The starting design is a nanobody modelled against a largely helical surface of a GntR family transcriptional regulator from Lactobacillaceae.

Target: MEFKDNIPIYLQIEDLIRNNIVNNEYHLGDKIPSVRELSLELSVNINTVQKAISNLVDDGIVITKRGQGNFVTEDVSVIDKLRDDQIHEIVEEMYYALSALNLDNDQIISKVKTYIEKKGELKNGKRNRNKGFIIQ

Starting nanobody: EVQLVESGGGLVQAGGSLRLSCAASGFTVGYRRMYWYRQAPGKEREWVAAISRSGTTNYADSVKGRFTISRDNSKNTVYLQMNSLKPEDTAVYYCNVSRPGFLGPPEDYWGQGTQVTVSS

Here is the predicted structure of the unmutated complex.
């Protein structure tokens, strides 16, 4: 893994762990790799990893179980918040990218709507969605 | 378009205080990690402080206990309160946000900076 030079590494480790939770690489209550394991895997100083984990514990995203390690929270609302925040960032990035092509708000909505309608027209509930090739 | 406009810099005696502001447009401040950086003459730009989406703050060791980052989401603005200023705090201070890379490569946006000069 390659870290950006101008951002503190521990903040980037925090984001990595958040993303793994949101994308279901880690699930509610899952054990997170130990500080030592993360240090080796990421080639990062143990203290930097510990800082990242401590910050996630302070945010309620990670729970430390004494003598057992660090775990993803079992609090569904915390995970829902993380997911909602990422959805907002994706939508904002999309809005920005389309606005940079000189689309106004109505045009952006229209383009997104048309695309979604085309995807949903997997022969309007007649296709086996999510597996194999989706046709026009 | 993303824009960041810093203000509040100036000349201050050692031990004094300044409050920097970063007015943002083109995105929602409360949904992004926001950063302050500084660049002293002849030195590389260095990280100073960050505020997360949840409001958690982080600081470089050199400013911890003296600087406070905060935000006002209703004004879409981030602040840096600088107390107990030292001559080594003299630098141009920059506000920063990263555009996420979900749809393409991430981009960093920077303001023009505001000069802080701390006289001994």
């Amino acid at each position: 893994m390659e870290f950006k030079d101008n951002i503190p590494i521990y903040l980037q480790i925090e984001d990595l762990i958040r993303n793994n939770i949101v994308n279901n690489e880690y699930h509610l209550g899952d054990k997170i790799p130990s500080v030592r394991e993360l240090s080796l895997e990421l080639s990062v100083n143990i203290n930097t990893v510990q800082k990242a984990i401590s910050n996630l514990v302070d945010d309620g995203i990670v729970i430390t179980k004494r003598g057992q390690g660090n775990f993803v929270t079992e609090d569904v609302s915390v995970i829902d918040k993380l997911r909602d925040d990422q959805i907002h960032e994706i939508v904002e990035e999309m809005y920005y990218a389309l606005s940079a092509l000189n689309l106004d708000n109505d045009q952006i909505i229209s383009k997104v709507k048309t695309y979604i309608e085309k995807k949903g027209e997997l022969k309007n509930g007649k296709r086996n969605r999510n597996k194999g090739f989706i046709i026009q | 378009e993303v824009q960041l406009v810093e203000s509040g810099g100036g000349l201050v005696q050692a031990g004094g205080s300044l409050r920097l502001s970063c007015a943002a447009s083109g995105f929602t401040v409360g949904y992004r990690r926001m950063y302050w950086y500084r660049q002293a003459p002849g030195k590389e730009r260095e990280w100073v402080a960050a505020i997360s989406r949840s409001g958690t703050t982080n600081y470089a060791d050199s400013v911890k206990g003296r600087f406070t980052i905060s935000r006002d989401n209703s004004k879409n603005t981030v602040y840096l309160q600088m107390n107990s200023l030292k001559p080594e705090d003299t630098a141009v201070y920059y506000c920063n946000v990263s555009r996420p890379g979900f749809l393409g490569p991430p981009e960093d946006y920077w303001g023009q900076g505001t000069q802080v000069t701390v006289s001994s």

Every structure and effect on binding described here comes from computation, not experiment. Numbering is sequential along each chain.

The nanobody's CDR1 lies along the target helix bearing His88, Glu92 and Tyr96, while CDR3 sets Phe102 and Leu103 against its stretch from Gln86 to Met94. CDR2 reaches target Asn55 and Asp59, and framework residues Tyr37 and Trp47 meet the target's N-terminal loop. All mutations are in the nanobody.

The first variant combines Tyr31Trp in CDR1 with Ser98Leu in CDR3 and is predicted to bind more weakly than the start. Tyr31 originally rests on target His88, and Ser98 grazes target Lys4. Both replacements are bulkier, but the variant cannot be placed reliably, so crowding is only a guess.

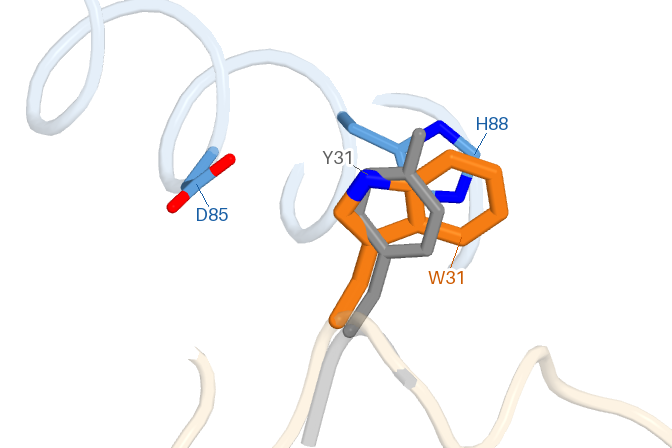
Tyr31Trp near target Asp85 and His88, with the old side chain gray, the new one orange and target residues blue. These views use one predicted model apiece and draw its polar contacts as dashes; the text follows the consensus of the predictions, so the two can differ.

Tyr31Glu, Tyr35Phe and Leu103Gly together are predicted to impair binding. In the start, Tyr35 touches target Ile7 and Leu103 covers target Glu93 and Met94. Glycine has no side chain to offer there, though without a dependable model the three effects cannot be separated.

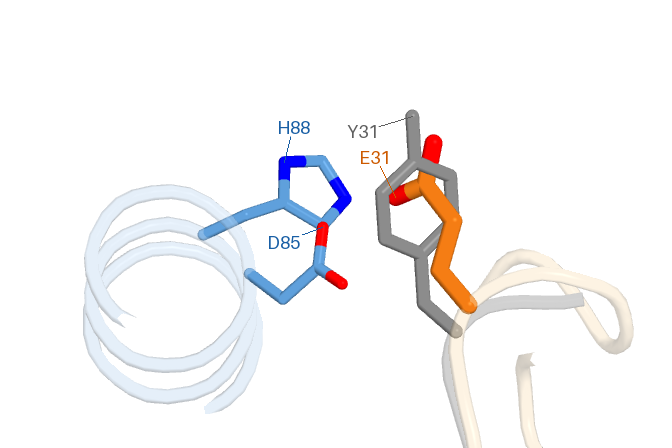
Tyr31Glu beside target Asp85 and His88.

With Thr28Tyr, Arg53His and Phe102His, one in each CDR, predicted binding is weaker. Thr28's backbone originally hydrogen-bonds to target Glu92, Arg53 pairs with target Glu89, and Phe102 lies across the helix. The histidines give up charge and hydrophobic surface, either of which could matter, but the new arrangement is uncertain.

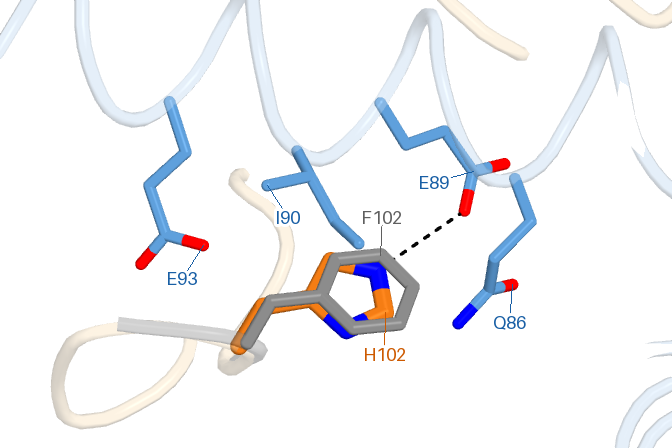
Phe102His with target Gln86, Glu89, Ile90 and Glu93.

Pairing Tyr31Arg with Pro106Leu is predicted to diminish binding. This removes both the ring against target His88 and a proline near target Lys4 that may shape CDR3. No convincing complex emerges to show which matters.

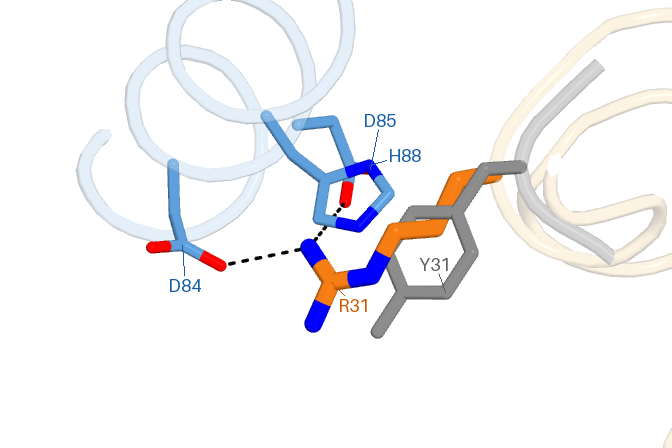
Tyr31Arg near target Asp84, Asp85 and His88.

Gly26Val in CDR1 leaves predicted binding about the same. Valine keeps the backbone hydrogen bond to target Tyr96 and adds packing there, while the binder's Asn58 loses its hydrogen bond to target Asn55. The two may cancel, and the mutation is not kept.

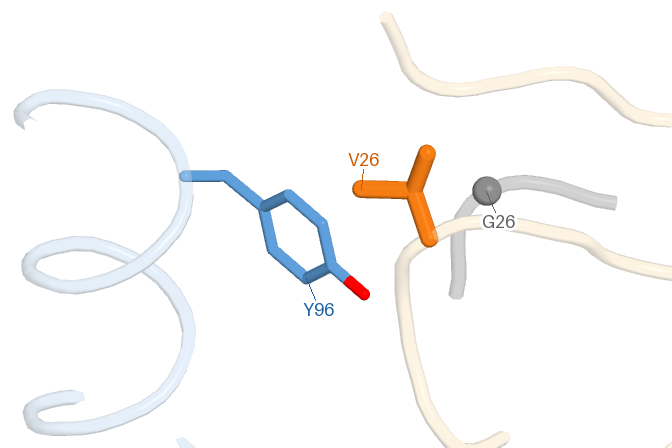
Gly26Val beside target Tyr96.

Tyr31Glu alone is predicted to impair binding. The geometry is unresolved, but a carboxylate plausibly makes a poor substitute for the ring on target His88, given the target's nearby Asp85 and Glu92. This mutation could account for some of the second variant's loss.

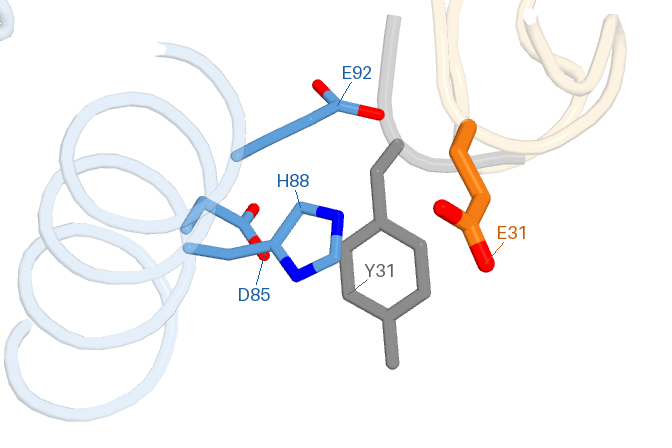
Tyr31Glu with target Asp85, His88 and Glu92.

The variant carrying Tyr31Thr and Phe102Arg is predicted to bind more weakly. Two rings leave the target helix at once, and no trustworthy placement results. Arginine might seem suited to target Glu89 and Glu93, but any attraction appears insufficient in this combination.

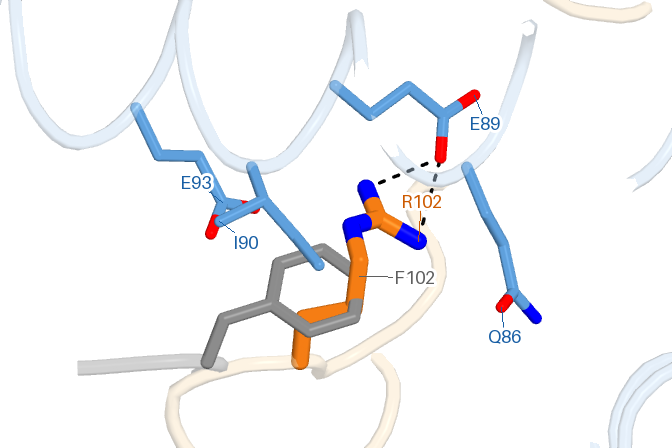
Phe102Arg among target Gln86, Glu89, Ile90 and Glu93.

Arg33Lys, Gly101His and Asp108Trp are together predicted to diminish binding. Arg33 originally forms a salt bridge with target Asp15, and Asp108 another with target Lys4, while Gly101 skims target Glu93. Tryptophan cannot keep its bridge and lysine has a shorter reach, but the model is too uncertain to assign blame.

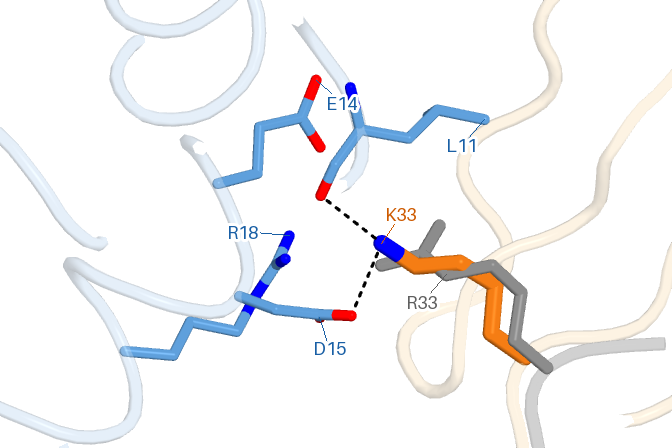
Arg33Lys near target Leu11, Glu14, Asp15 and Arg18.

Leu103Phe in CDR3 is predicted to improve binding and becomes the running best. Phenylalanine retains leucine's contacts with target Glu93 and Met94, including the backbone hydrogen bond to Glu93, and also reaches Ile90. The larger ring probably covers this hydrophobic patch more fully. The binder's Arg99 settles against Glu93 as well.

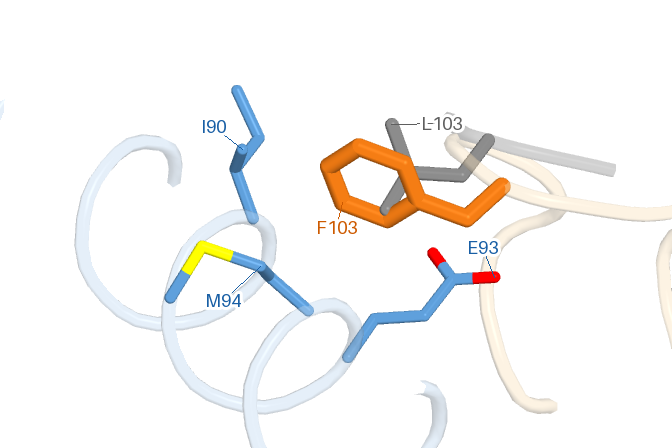
Leu103Phe with target Ile90, Glu93 and Met94.

On that background, Arg32Pro in CDR1 makes no appreciable difference to predicted binding and is not retained. The salt bridge to target Glu92 disappears, and proline only brushes target Glu89. That bridge apparently contributes little here.

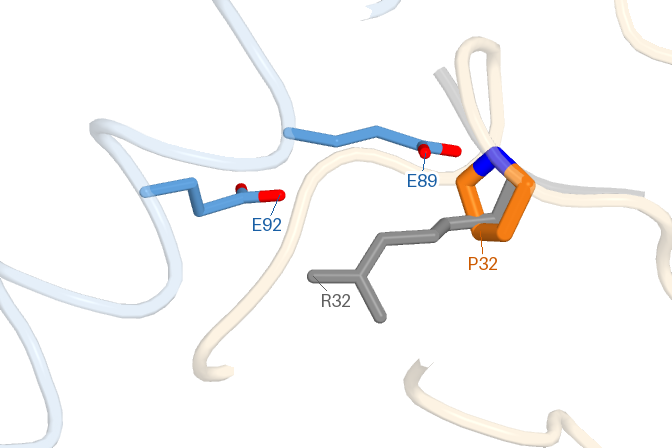
Arg32Pro near target Glu89 and Glu92.

Gly26Met, Tyr31His and Arg53Tyr are predicted to boost binding greatly, and all three join Phe103 in the running best. Met26 lies against target Tyr96, which glycine was by now scarcely reaching. His31 keeps the contact with target His88, adds Asp85 and Glu89, and hydrogen-bonds to Asp85. Tyr53 rests on target Arg18, where arginine had brought two positive charges together. Arg53's salt bridge to target Glu89 goes, but the binder's Arg32 moves over from Glu92 to take it up. Closer packing and less repulsion may both help, though no single mutation can be credited.

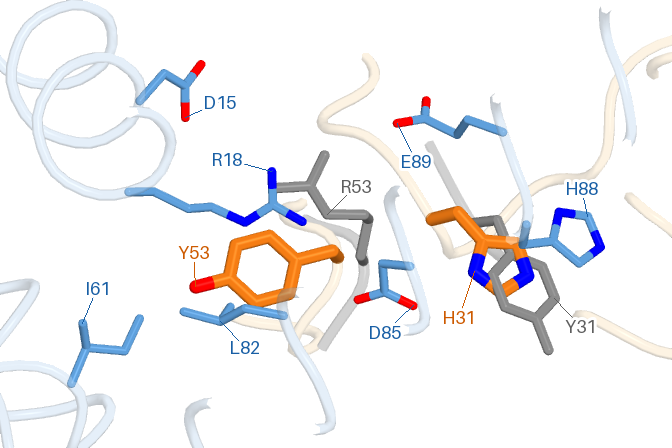
Tyr31His and Arg53Tyr with target residues including Arg18, Asp85, His88 and Glu89.

With Arg32Lys, predicted binding is weaker. Lysine still touches target Glu89 but loses the salt bridge, and the binder's His31 loses contact with that glutamate too. Hydrogen bonds gained elsewhere do not appear to compensate, suggesting that arginine matters more with its new partner.

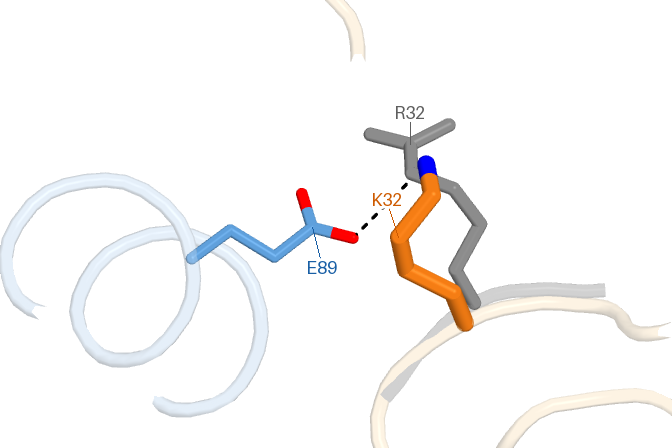
Arg32Lys beside target Glu89.

Gly101Arg in CDR3 is predicted to impair binding severely. Glycine sits at the edge of target Glu93, yet arginine finds no lasting partner. The binder's Phe103 comes off target Ile90 and its Trp47 off target Leu11, so the loop may need glycine's size or flexibility to seat properly.

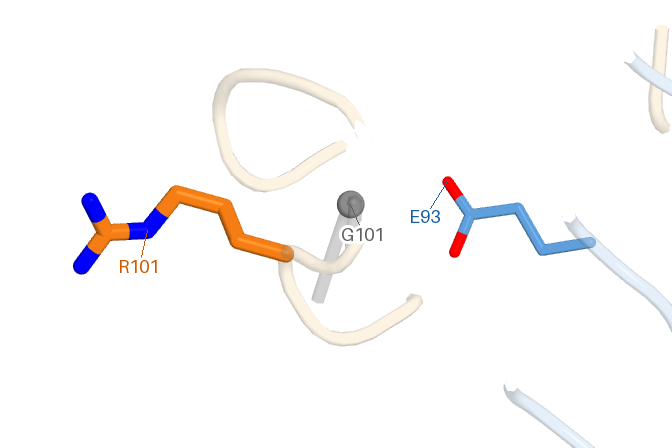
Gly101Arg near target Glu93.

The Gly30Leu variant is predicted to bind far more weakly. This CDR1 glycine makes only glancing contact with target Asp85, and the variant has no reliable placement. The contacts do not explain the loss, although a disturbed loop conformation is possible.

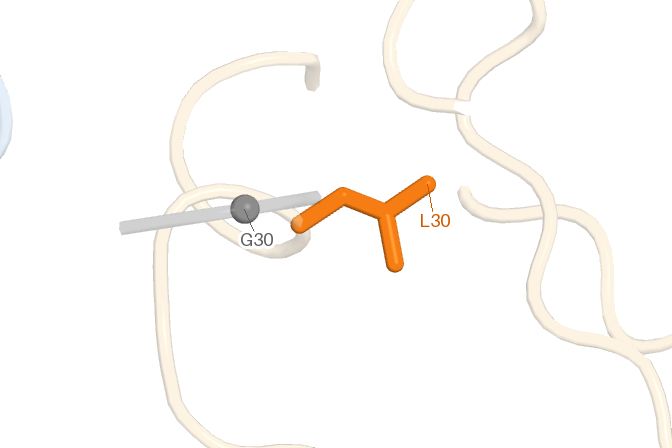
Gly30Leu, with the variant laid onto the earlier design's pose and no target residue close enough to draw.

Phe102Val is predicted to diminish binding. Valine holds on to target Ile90 and Glu93, backbone hydrogen bond included, but misses Gln86 and Glu89. Neighbouring Phe103 also loses Ile90. Hydrophobicity alone seems insufficient without the ring's breadth.

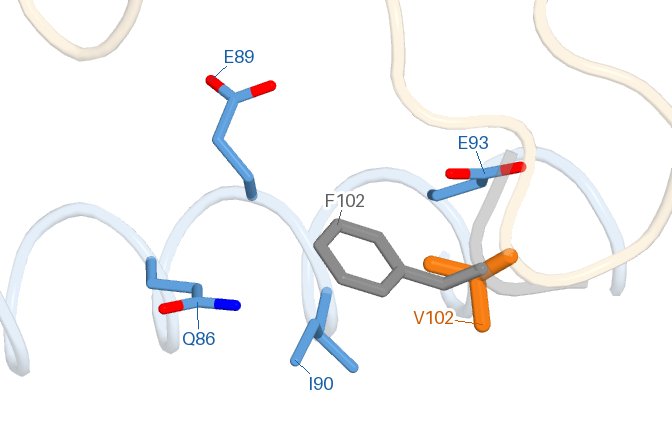
Phe102Val with target Gln86, Glu89, Ile90 and Glu93.

After His31Pro, predicted binding is much weaker. Proline cannot reproduce histidine's hydrogen bond to target Asp85 and is unlikely to span His88 and Glu89. It may also distort CDR1, though the modelled complex is too uncertain to tell.

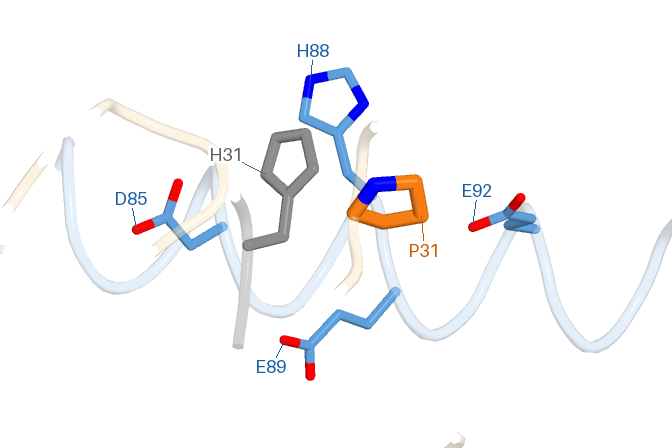
His31Pro near target Asp85, His88, Glu89 and Glu92.

Arg99Gly in CDR3 is predicted to diminish binding sharply. The contact with target Glu93 vanishes, the binder's His31 leaves target Glu89, and its Arg32 swings back from Glu89 to Glu92. Arg99 may therefore help organise both loops against the helix.

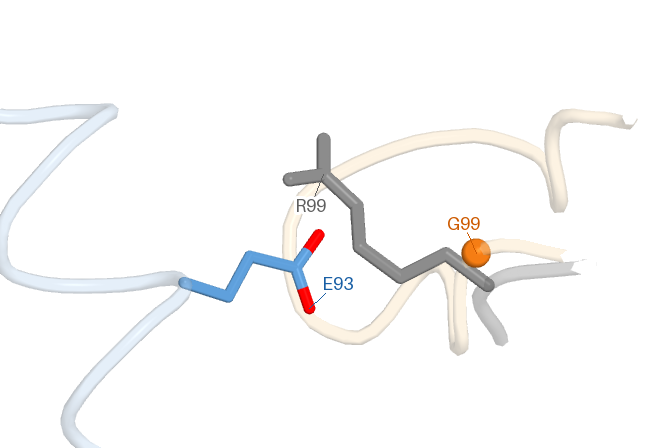
Arg99Gly beside target Glu93.

The variant with Tyr53Ser and Asn58Asp, both in CDR2, is predicted to bind more tightly and becomes the running best. Ser53 trades tyrosine's contact with target Arg18 for a hydrogen bond to target Asp85. Asp58 stays against target Tyr10 and Leu11 and adds hydrogen bonds to Tyr10 and Asn55. These bonds seem to outweigh the like charges now close together, Asp58 near target Glu14 and the binder's Arg33 near target Arg18, but neither mutation is tested alone.

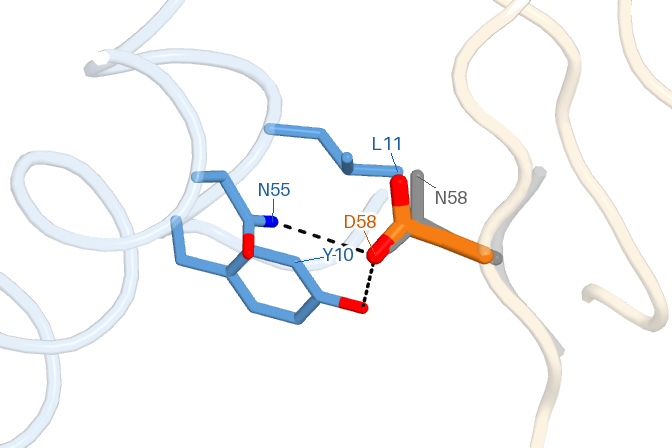
Asn58Asp with target Tyr10, Leu11 and Asn55.

This last variant is the best overall. It carries Gly26Met, Tyr31His, Arg53Ser, Asn58Asp and Leu103Phe, has a confidently modelled interface, and is predicted to bind far more tightly than the start.

Final nanobody: EVQLVESGGGLVQAGGSLRLSCAASMFTVGHRRMYWYRQAPGKEREWVAAISSSGTTDYADSVKGRFTISRDNSKNTVYLQMNSLKPEDTAVYYCNVSRPGFFGPPEDYWGQGTQVTVSS

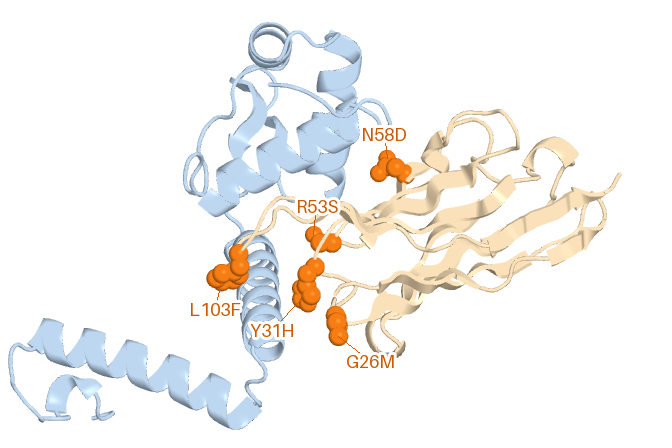
The final complex, with the target pale blue, the binder pale orange and side chains that differ from the start as orange spheres.

Against this target, the predictions favor broad aromatic side chains at binder positions 102 and 103, covering the helix around target Ile90 and Met94 while their backbones hydrogen-bond to Glu93. They favor arginines at 32 and 99 facing target Glu89 and Glu93. With support only from combined mutations, they also favor histidine at 31 and serine at 53 bonding to target Asp85, aspartate at 58 bonding to target Tyr10 and Asn55, and methionine at 26 against target Tyr96. The binder's Arg33, Tyr35, Tyr37, Trp47 and Asp108 hold the target's N-terminal region, though none is tested individually.

The changes to avoid, by these predictions, are bulky replacements for Gly30 or Gly101, glutamate or proline at 31, a smaller side chain at 102, and stripping the side chain from 99. Although the target helix is acidic, positive charge appears useful only where it can reach a partner without unsettling the loops.